The target is a carboxymuconolactone decarboxylase-like domain-containing protein from Arcobacteraceae. Its site is a mostly helical surface of nonpolar residues, serines and threonines, with a few charges. A 94-residue minibinder meets it with its second and third helices and the loop between them.

Target sequence: MTGEDLKAVKALKEISEDSSLSKREKHLVGLAVTLTLGCTVCSTRRFTEALEDDISKKELIDLSDFVAITSAGVISRTALSSWDDNNDEICTDGTCSVS

Starting binder: SELEEAYEDFMETADDFLDFLDDNEDDLPPLVVEIIRLLVQAGKRVLAAKVAAILSLQDAGIEDSATRAAARNTRRNMRSHVNFLKEAKARLAQ

Structure prediction before any mutation:
Amino acid sequence: MTGEDLKAVKALKEISEDSSLSKREKHLVGLAVTLTLGCTVCSTRRFTEALEDDISKKELIDLSDFVAITSAGVISRTALSSWDDNNDEICTDGTCSVS
Amino acid sequence: SELEEAYEDFMETADDFLDFLDDNEDDLPPLVVEIIRLLVQAGKRVLAAKVAAILSLQDAGIEDSATRAAARNTRRNMRSHVNFLKEAKARLAQ
Repeated sequence: MTGEDLKAVKALKEISEDSSLSKREKHLVGLAVTLTLGCTVCSTRRFTEALEDDISKKELIDLSDFVAITSAGVISRTALSSWDDNNDEICTDGTCSVS
Repeated sequence: SELEEAYEDFMETADDFLDFLDDNEDDLPPLVVEIIRLLVQAGKRVLAAKVAAILSLQDAGIEDSATRAAARNTRRNMRSHVNFLKEAKARLAQ
């Protein structure tokens, strides 16, 4: 098993090293992704790393609030877009969302 | 509903774990306590907001495939949090 066999791993490492994002920005983006997806193991490790890089508890809680509101917004928007597309399923006989 | 039951189970498990941490803080590594508190606080915020959005859609009669998928994924995430917290508490209680 060699580390050079995984081109995706090498590409991800290069993206991280060459990024214009600050170390702080990378921590927040990574946590936003893992909190949204609900990976507890991933989020636990990233919280640890963020605290070790001097990101405060207050910042991490504020991030969680923003992730919460953004995630809820995405769920709502996705459902409303799907609802608009499927409105005809409810109105197949000339009665529309009349209930 | 299954979503509400999973949410209540998660909230109960999270609060129980926080009580355990409060009662045993002096015997636990401070960083572990801090990380678990962050995990619980973040989970409560994100999962509560998702559950509220899904329940609001369901109450409005929106049961399309996207809403059903969001409910399934959110239930799965809450169960994953419950399992993680219960296992972590058991290990820390040793």

Every structure and outcome here is computed, with nothing measured in a lab. All edits are to the binder.

Does changing alanine 53 to leucine sacrifice binding strength? Yes, predicted strength falls sharply. Ala53, in the second helix, sits against target Ala72, and the mutant has no reliable bound position. Leucine is probably too bulky for this close fit.

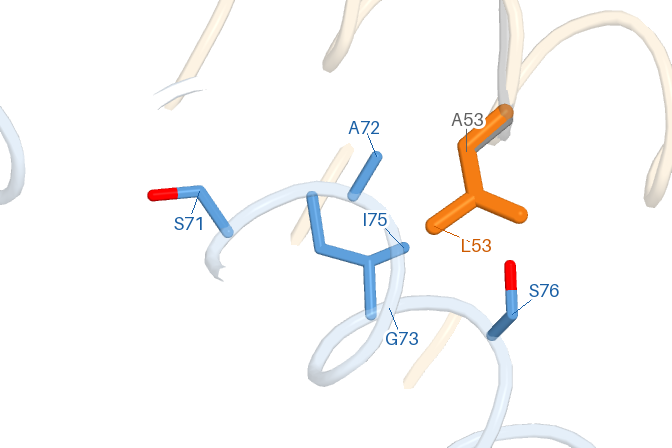
Alanine 53 to leucine, overlaid on the earlier pose near target Ala72 and Ser76, with the old side chain gray, the new orange and target residues blue. Dashes in these pictures mark polar contacts in a single prediction; a bond that most other predictions lack is treated as absent in the text.

True or false: isoleucine 35 to aspartate, leucine 38 to lysine and alanine 70 to isoleucine would together boost affinity. False; predicted affinity drops steeply. Ile35 originally meets target Thr44 and Thr48, Leu38 nestles among target Phe47, Leu51, Leu60 and Ile61, and Ala70 touches target Ile75. The mutant cannot be placed confidently. Burying charges is a plausible cause, though no edit is isolated.

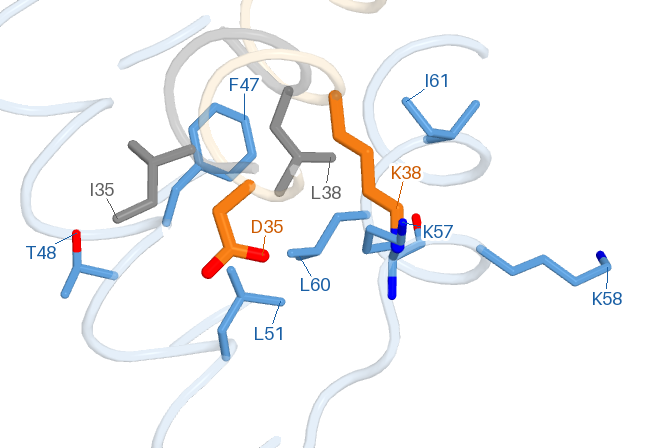
Leucine 38 to lysine and isoleucine 35 to aspartate, overlaid on the earlier pose near target Phe47, Thr48 and Leu51.

Does a mutant with threonine 13 to valine, isoleucine 35 to threonine, arginine 37 to lysine and leucine 39 to asparagine retain, exceed or fall short of the current lead's binding? It is predicted to fall short. Thr35 hydrogen-bonds to target Thr48, and Asn39 to target Ser43 and Thr44, but contacts elsewhere with target Ile61 and Gly38 are lost. Positions 13 and 37 make no lasting contact. Extra hydrogen bonds need not mean a better interface.

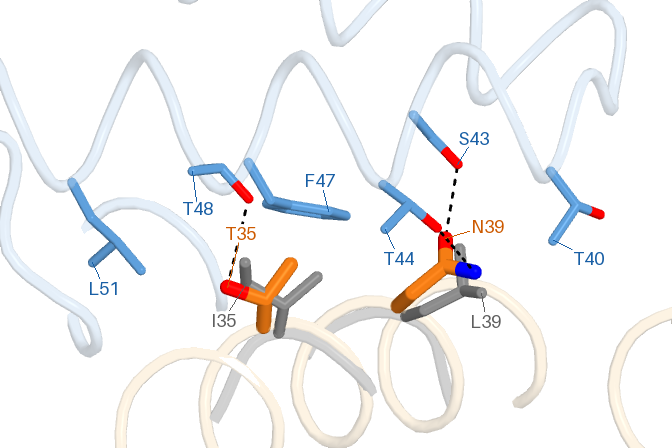
Isoleucine 35 to threonine and leucine 39 to asparagine beside target Ser43, Thr44 and Thr48.

Which binds more strongly, the valine 46 to alanine mutant or the current lead? The lead, by a wide predicted margin. Val46 rests on target Val67 and Ala68 from the middle of the second helix. Trimming it leaves the pose uncertain, probably by removing nonpolar packing.

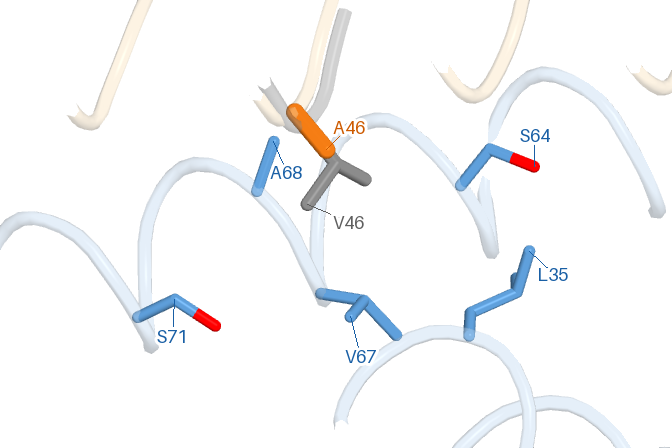
Valine 46 to alanine beside target Val67 and Ala68.

Is the binder worse after changing lysine 50 to isoleucine? Yes, its modelled binding is far worse. Lys50 lies along target Ser71 and Ile75 and hydrogen-bonds to the backbone of target Thr36. Isoleucine's shorter, branched side chain cannot make that bond, which may explain why no convincing complex emerges.

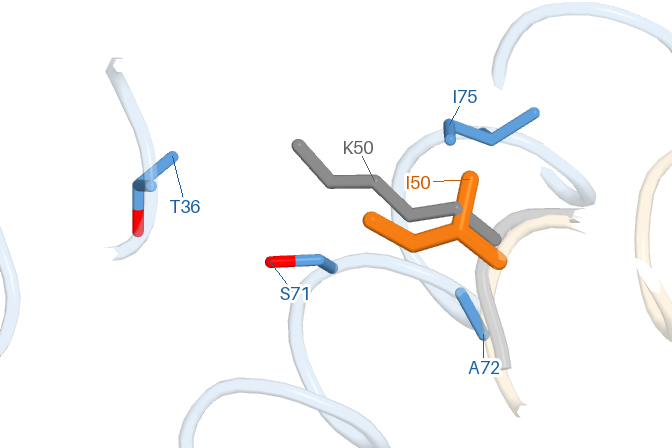
Lysine 50 to isoleucine beside target Thr36, Ser71 and Ile75.

Does combining valine 46 to tryptophan, alanine 66 to serine and histidine 81 to serine sacrifice strength? Yes, the predicted loss is large. In the lead's third helix, Ala66 grazes target Thr78 and Ser82, while His81 meets target Gly38 and Thr40. The mutant's placement is unreliable. Tryptophan may crowd target Val67 and Ala68 where valine fits, though the serines could contribute.

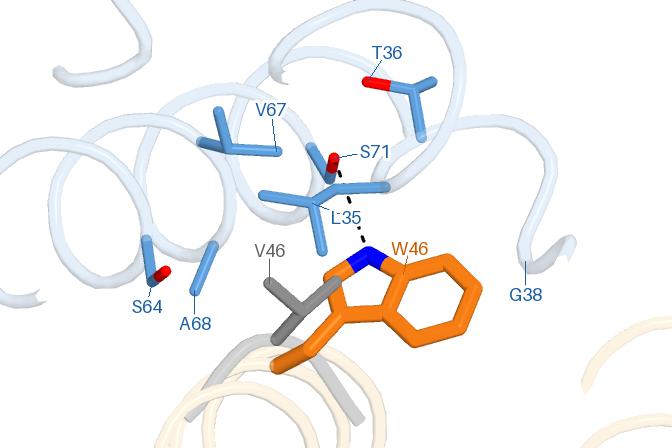
Valine 46 to tryptophan beside target Leu35, Val67 and Ala68.

True or false: isoleucine 35 to threonine alone would boost affinity. True, predicted affinity rises, and this mutant becomes the current lead. Threonine keeps the packing against target Thr44 and Thr48 and adds a hydrogen bond to Thr48, so its hydroxyl seems to suit this partly polar patch. Binder Leu31 also gains contact with target Thr48, Leu51 and Glu52. The earlier setback with Thr35 therefore appears to involve its companion edits.

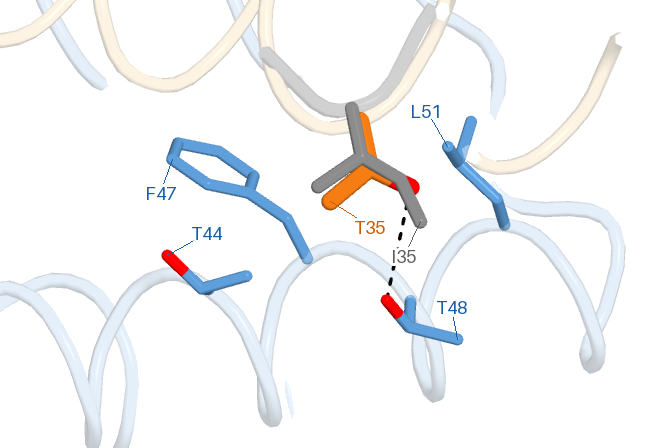
Isoleucine 35 to threonine beside target Thr44 and Thr48.

Does the leucine 57 to lysine mutant match, exceed or fall short of the current lead's binding? It falls far short in the prediction. Leu57, late in the second helix, covers target Ala79 and Leu80. A charge likely suits that nonpolar spot poorly, and no dependable pose remains.

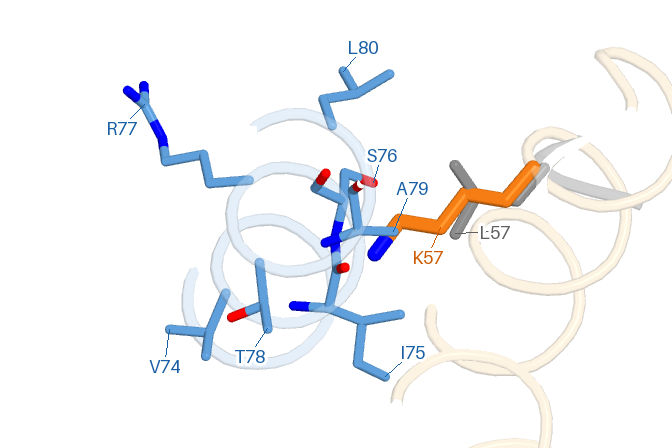
Leucine 57 to lysine, overlaid on the earlier pose near target Ala79 and Leu80.

Which binds more strongly, the current lead or a mutant with leucine 31 to tyrosine, alanine 49 to tyrosine and lysine 50 to asparagine? The lead is predicted to be much stronger. The edits alter Leu31's patch around target Leu51, enlarge the residue facing target Ala68 and shorten the one reaching target Thr36. With the complex uncertain, contacts cannot show which matters most.

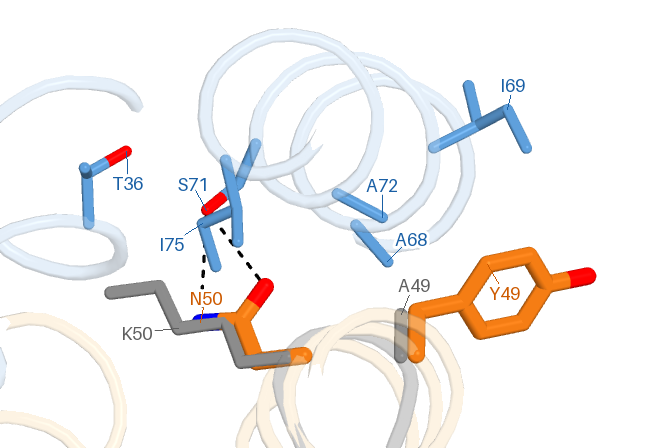
Lysine 50 to asparagine and alanine 49 to tyrosine beside target Thr36, Ala68 and Ile75.

Is the binder worse after leucine 31 to lysine, aspartate 64 to proline and asparagine 73 to arginine? No, it is expected to bind better, and all three edits join the current lead. In the loop, Asp64 only brushes target Ala79 and Ser82, whereas Pro64 presses against both and Trp83. Lys31 gives up leucine's contacts, Arg73 makes no steady ones, and Thr35 loses its hydrogen bond. Closer loop packing may outweigh the losses, but proline is not tested alone.

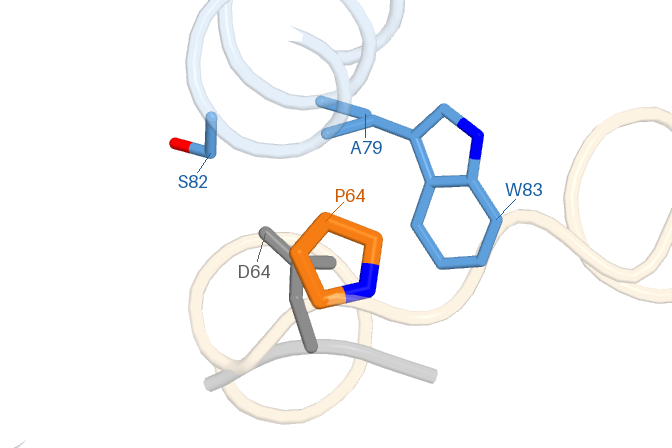
Aspartate 64 to proline beside target Ala79, Ser82 and Trp83.

Do lysine 31 to leucine, isoleucine 36 to tyrosine, serine 56 to methionine and proline 64 to asparagine sacrifice strength? No, predicted strength improves, making this the current lead. Leu31 regains its patch, Tyr36 reaches target Thr44, and Thr35 bonds to target Thr48 again. Asn64 trades proline's packing for a hydrogen bond to the backbone of target Ala79, while Met56 stays off the interface. Any of the new contacts could contribute.

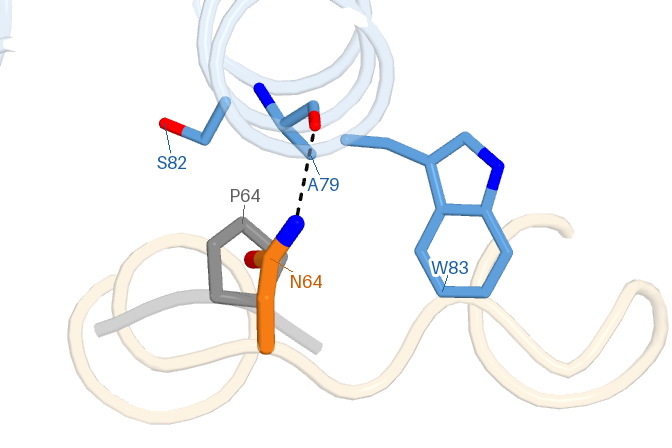
Proline 64 to asparagine beside target Ala79, Ser82 and Trp83.

True or false: glutamate 34 to tyrosine, alanine 49 to tyrosine and lysine 50 to tryptophan would boost affinity. False; computed affinity goes down. Tyr49 adds contact with target Ile69, and Trp50 hydrogen-bonds to target Ser71. However, Glu34's salt bridge to target Lys57 and Lys50's backbone bond disappear. Binder Val46 and Ala53 also lose contacts, suggesting that the large rings disturb the close fit.

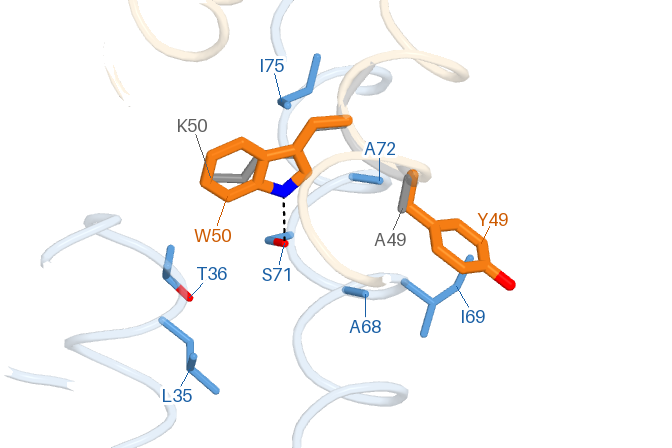
Lysine 50 to tryptophan and alanine 49 to tyrosine beside target Thr36, Ile69 and Ser71.

Does a mutant with threonine 35 to glutamine, glycine 61 to tryptophan, arginine 73 to serine and histidine 81 to serine retain, exceed or fall short of the current lead's binding? Its modelled binding falls far short. Gln35 and Ser81 hydrogen-bond to target Thr48 and Thr40 respectively, but lose their predecessors' packing. Trp61 merely skims target Trp83, Ser73 has no steady partner, and other contacts with target Thr44 and Ile61 vanish. The bonds apparently cannot make up for lost packing.

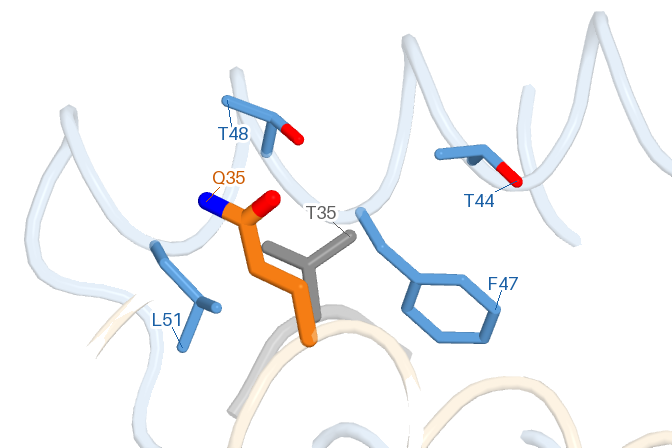
Threonine 35 to glutamine beside target Thr44 and Thr48.

Which binds more strongly, a mutant with alanine 49 to valine, leucine 57 to asparagine and asparagine 77 to glutamine, or the current lead? The prediction favors the lead. Val49 adds contact with target Ile69, but Asn57 hardly reaches target Ala79, and Gln77 touches target Gly38 instead of bonding to the backbone of target Leu37. Either loss could be responsible.

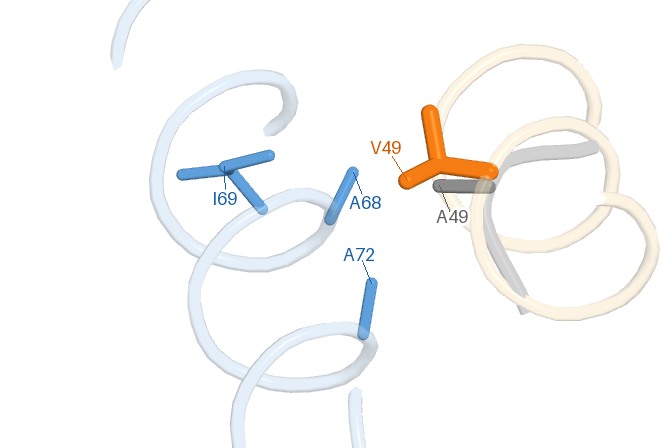
Alanine 49 to valine beside target Ala68 and Ile69.

Is the binder worse after proline 29 to serine, lysine 50 to arginine and lysine 86 to arginine? No, predicted binding is about the same, and the current lead stays. Arg50 keeps the bond to target Thr36 and lies against target Ser71 and Ile75, so another long, positive donor seems acceptable. Positions 29 and 86 remain off the interface.

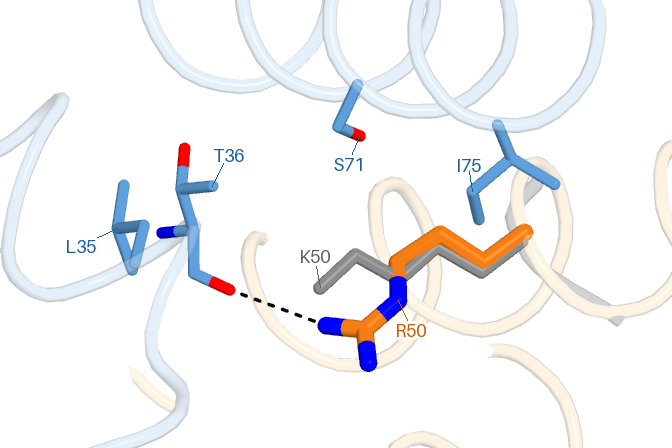
Lysine 50 to arginine beside target Thr36, Ser71 and Ile75.

Do glutamate 34 to asparagine, asparagine 77 to arginine and phenylalanine 84 to leucine sacrifice strength? Yes, predicted strength declines. Arg77 shifts its backbone bonding from target Leu37 to Leu35 and Thr36, and Leu84 still meets target Thr40 and Val41. Neutral Asn34 loses the salt bridge to target Lys57, a plausible but unproven cause.

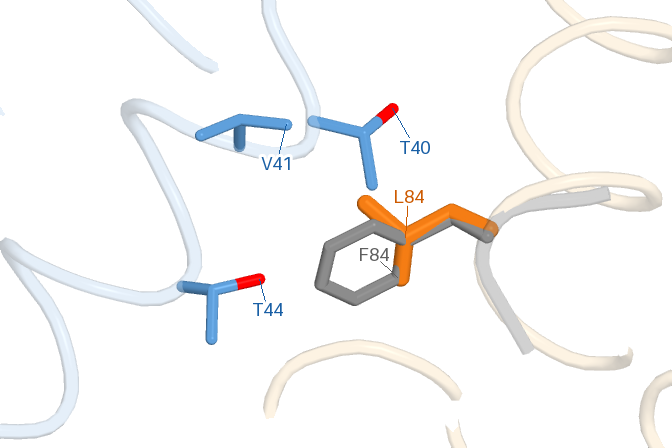
Phenylalanine 84 to leucine beside target Thr40 and Val41.

The best design overall differs from the start at Thr35, Tyr36, Met56, Asn64 and Arg73. Its interface is confidently modelled, and it is predicted to bind far better than the start.

Final binder: SELEEAYEDFMETADDFLDFLDDNEDDLPPLVVETYRLLVQAGKRVLAAKVAAILMLQDAGIENSATRAAARRTRRNMRSHVNFLKEAKARLAQ

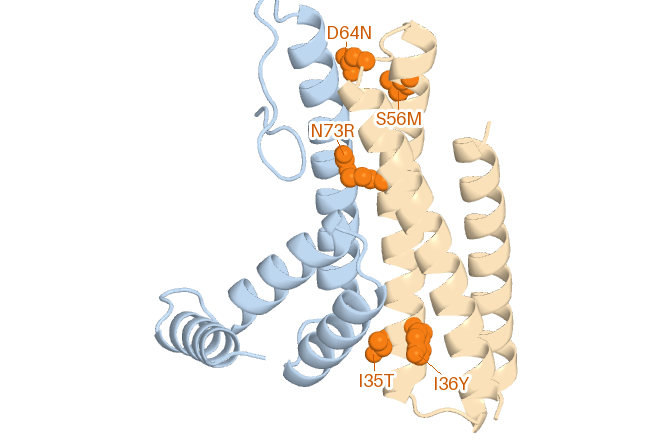
The final complex, with the target pale blue, the binder pale orange and side chains that differ from the start as orange spheres.

The predictions favor a closely fitted second helix: nonpolar Leu38 in the patch around target Phe47, medium-sized Val46, small Ala53 and nonpolar Leu57. They also favor threonine at binder position 35, which both packs and hydrogen-bonds, and lysine or arginine at 50 to reach the backbone of target Thr36. Combined edits give more tentative support to packing by binder Leu31 and Tyr36, acidic Glu34 opposite target Lys57, and asparagines at binder positions 64 and 77 that bond to the target's backbone. They disfavor bulk at tight contacts, shrinking Val46, charges on nonpolar patches and giving up second-helix packing merely for hydrogen bonds.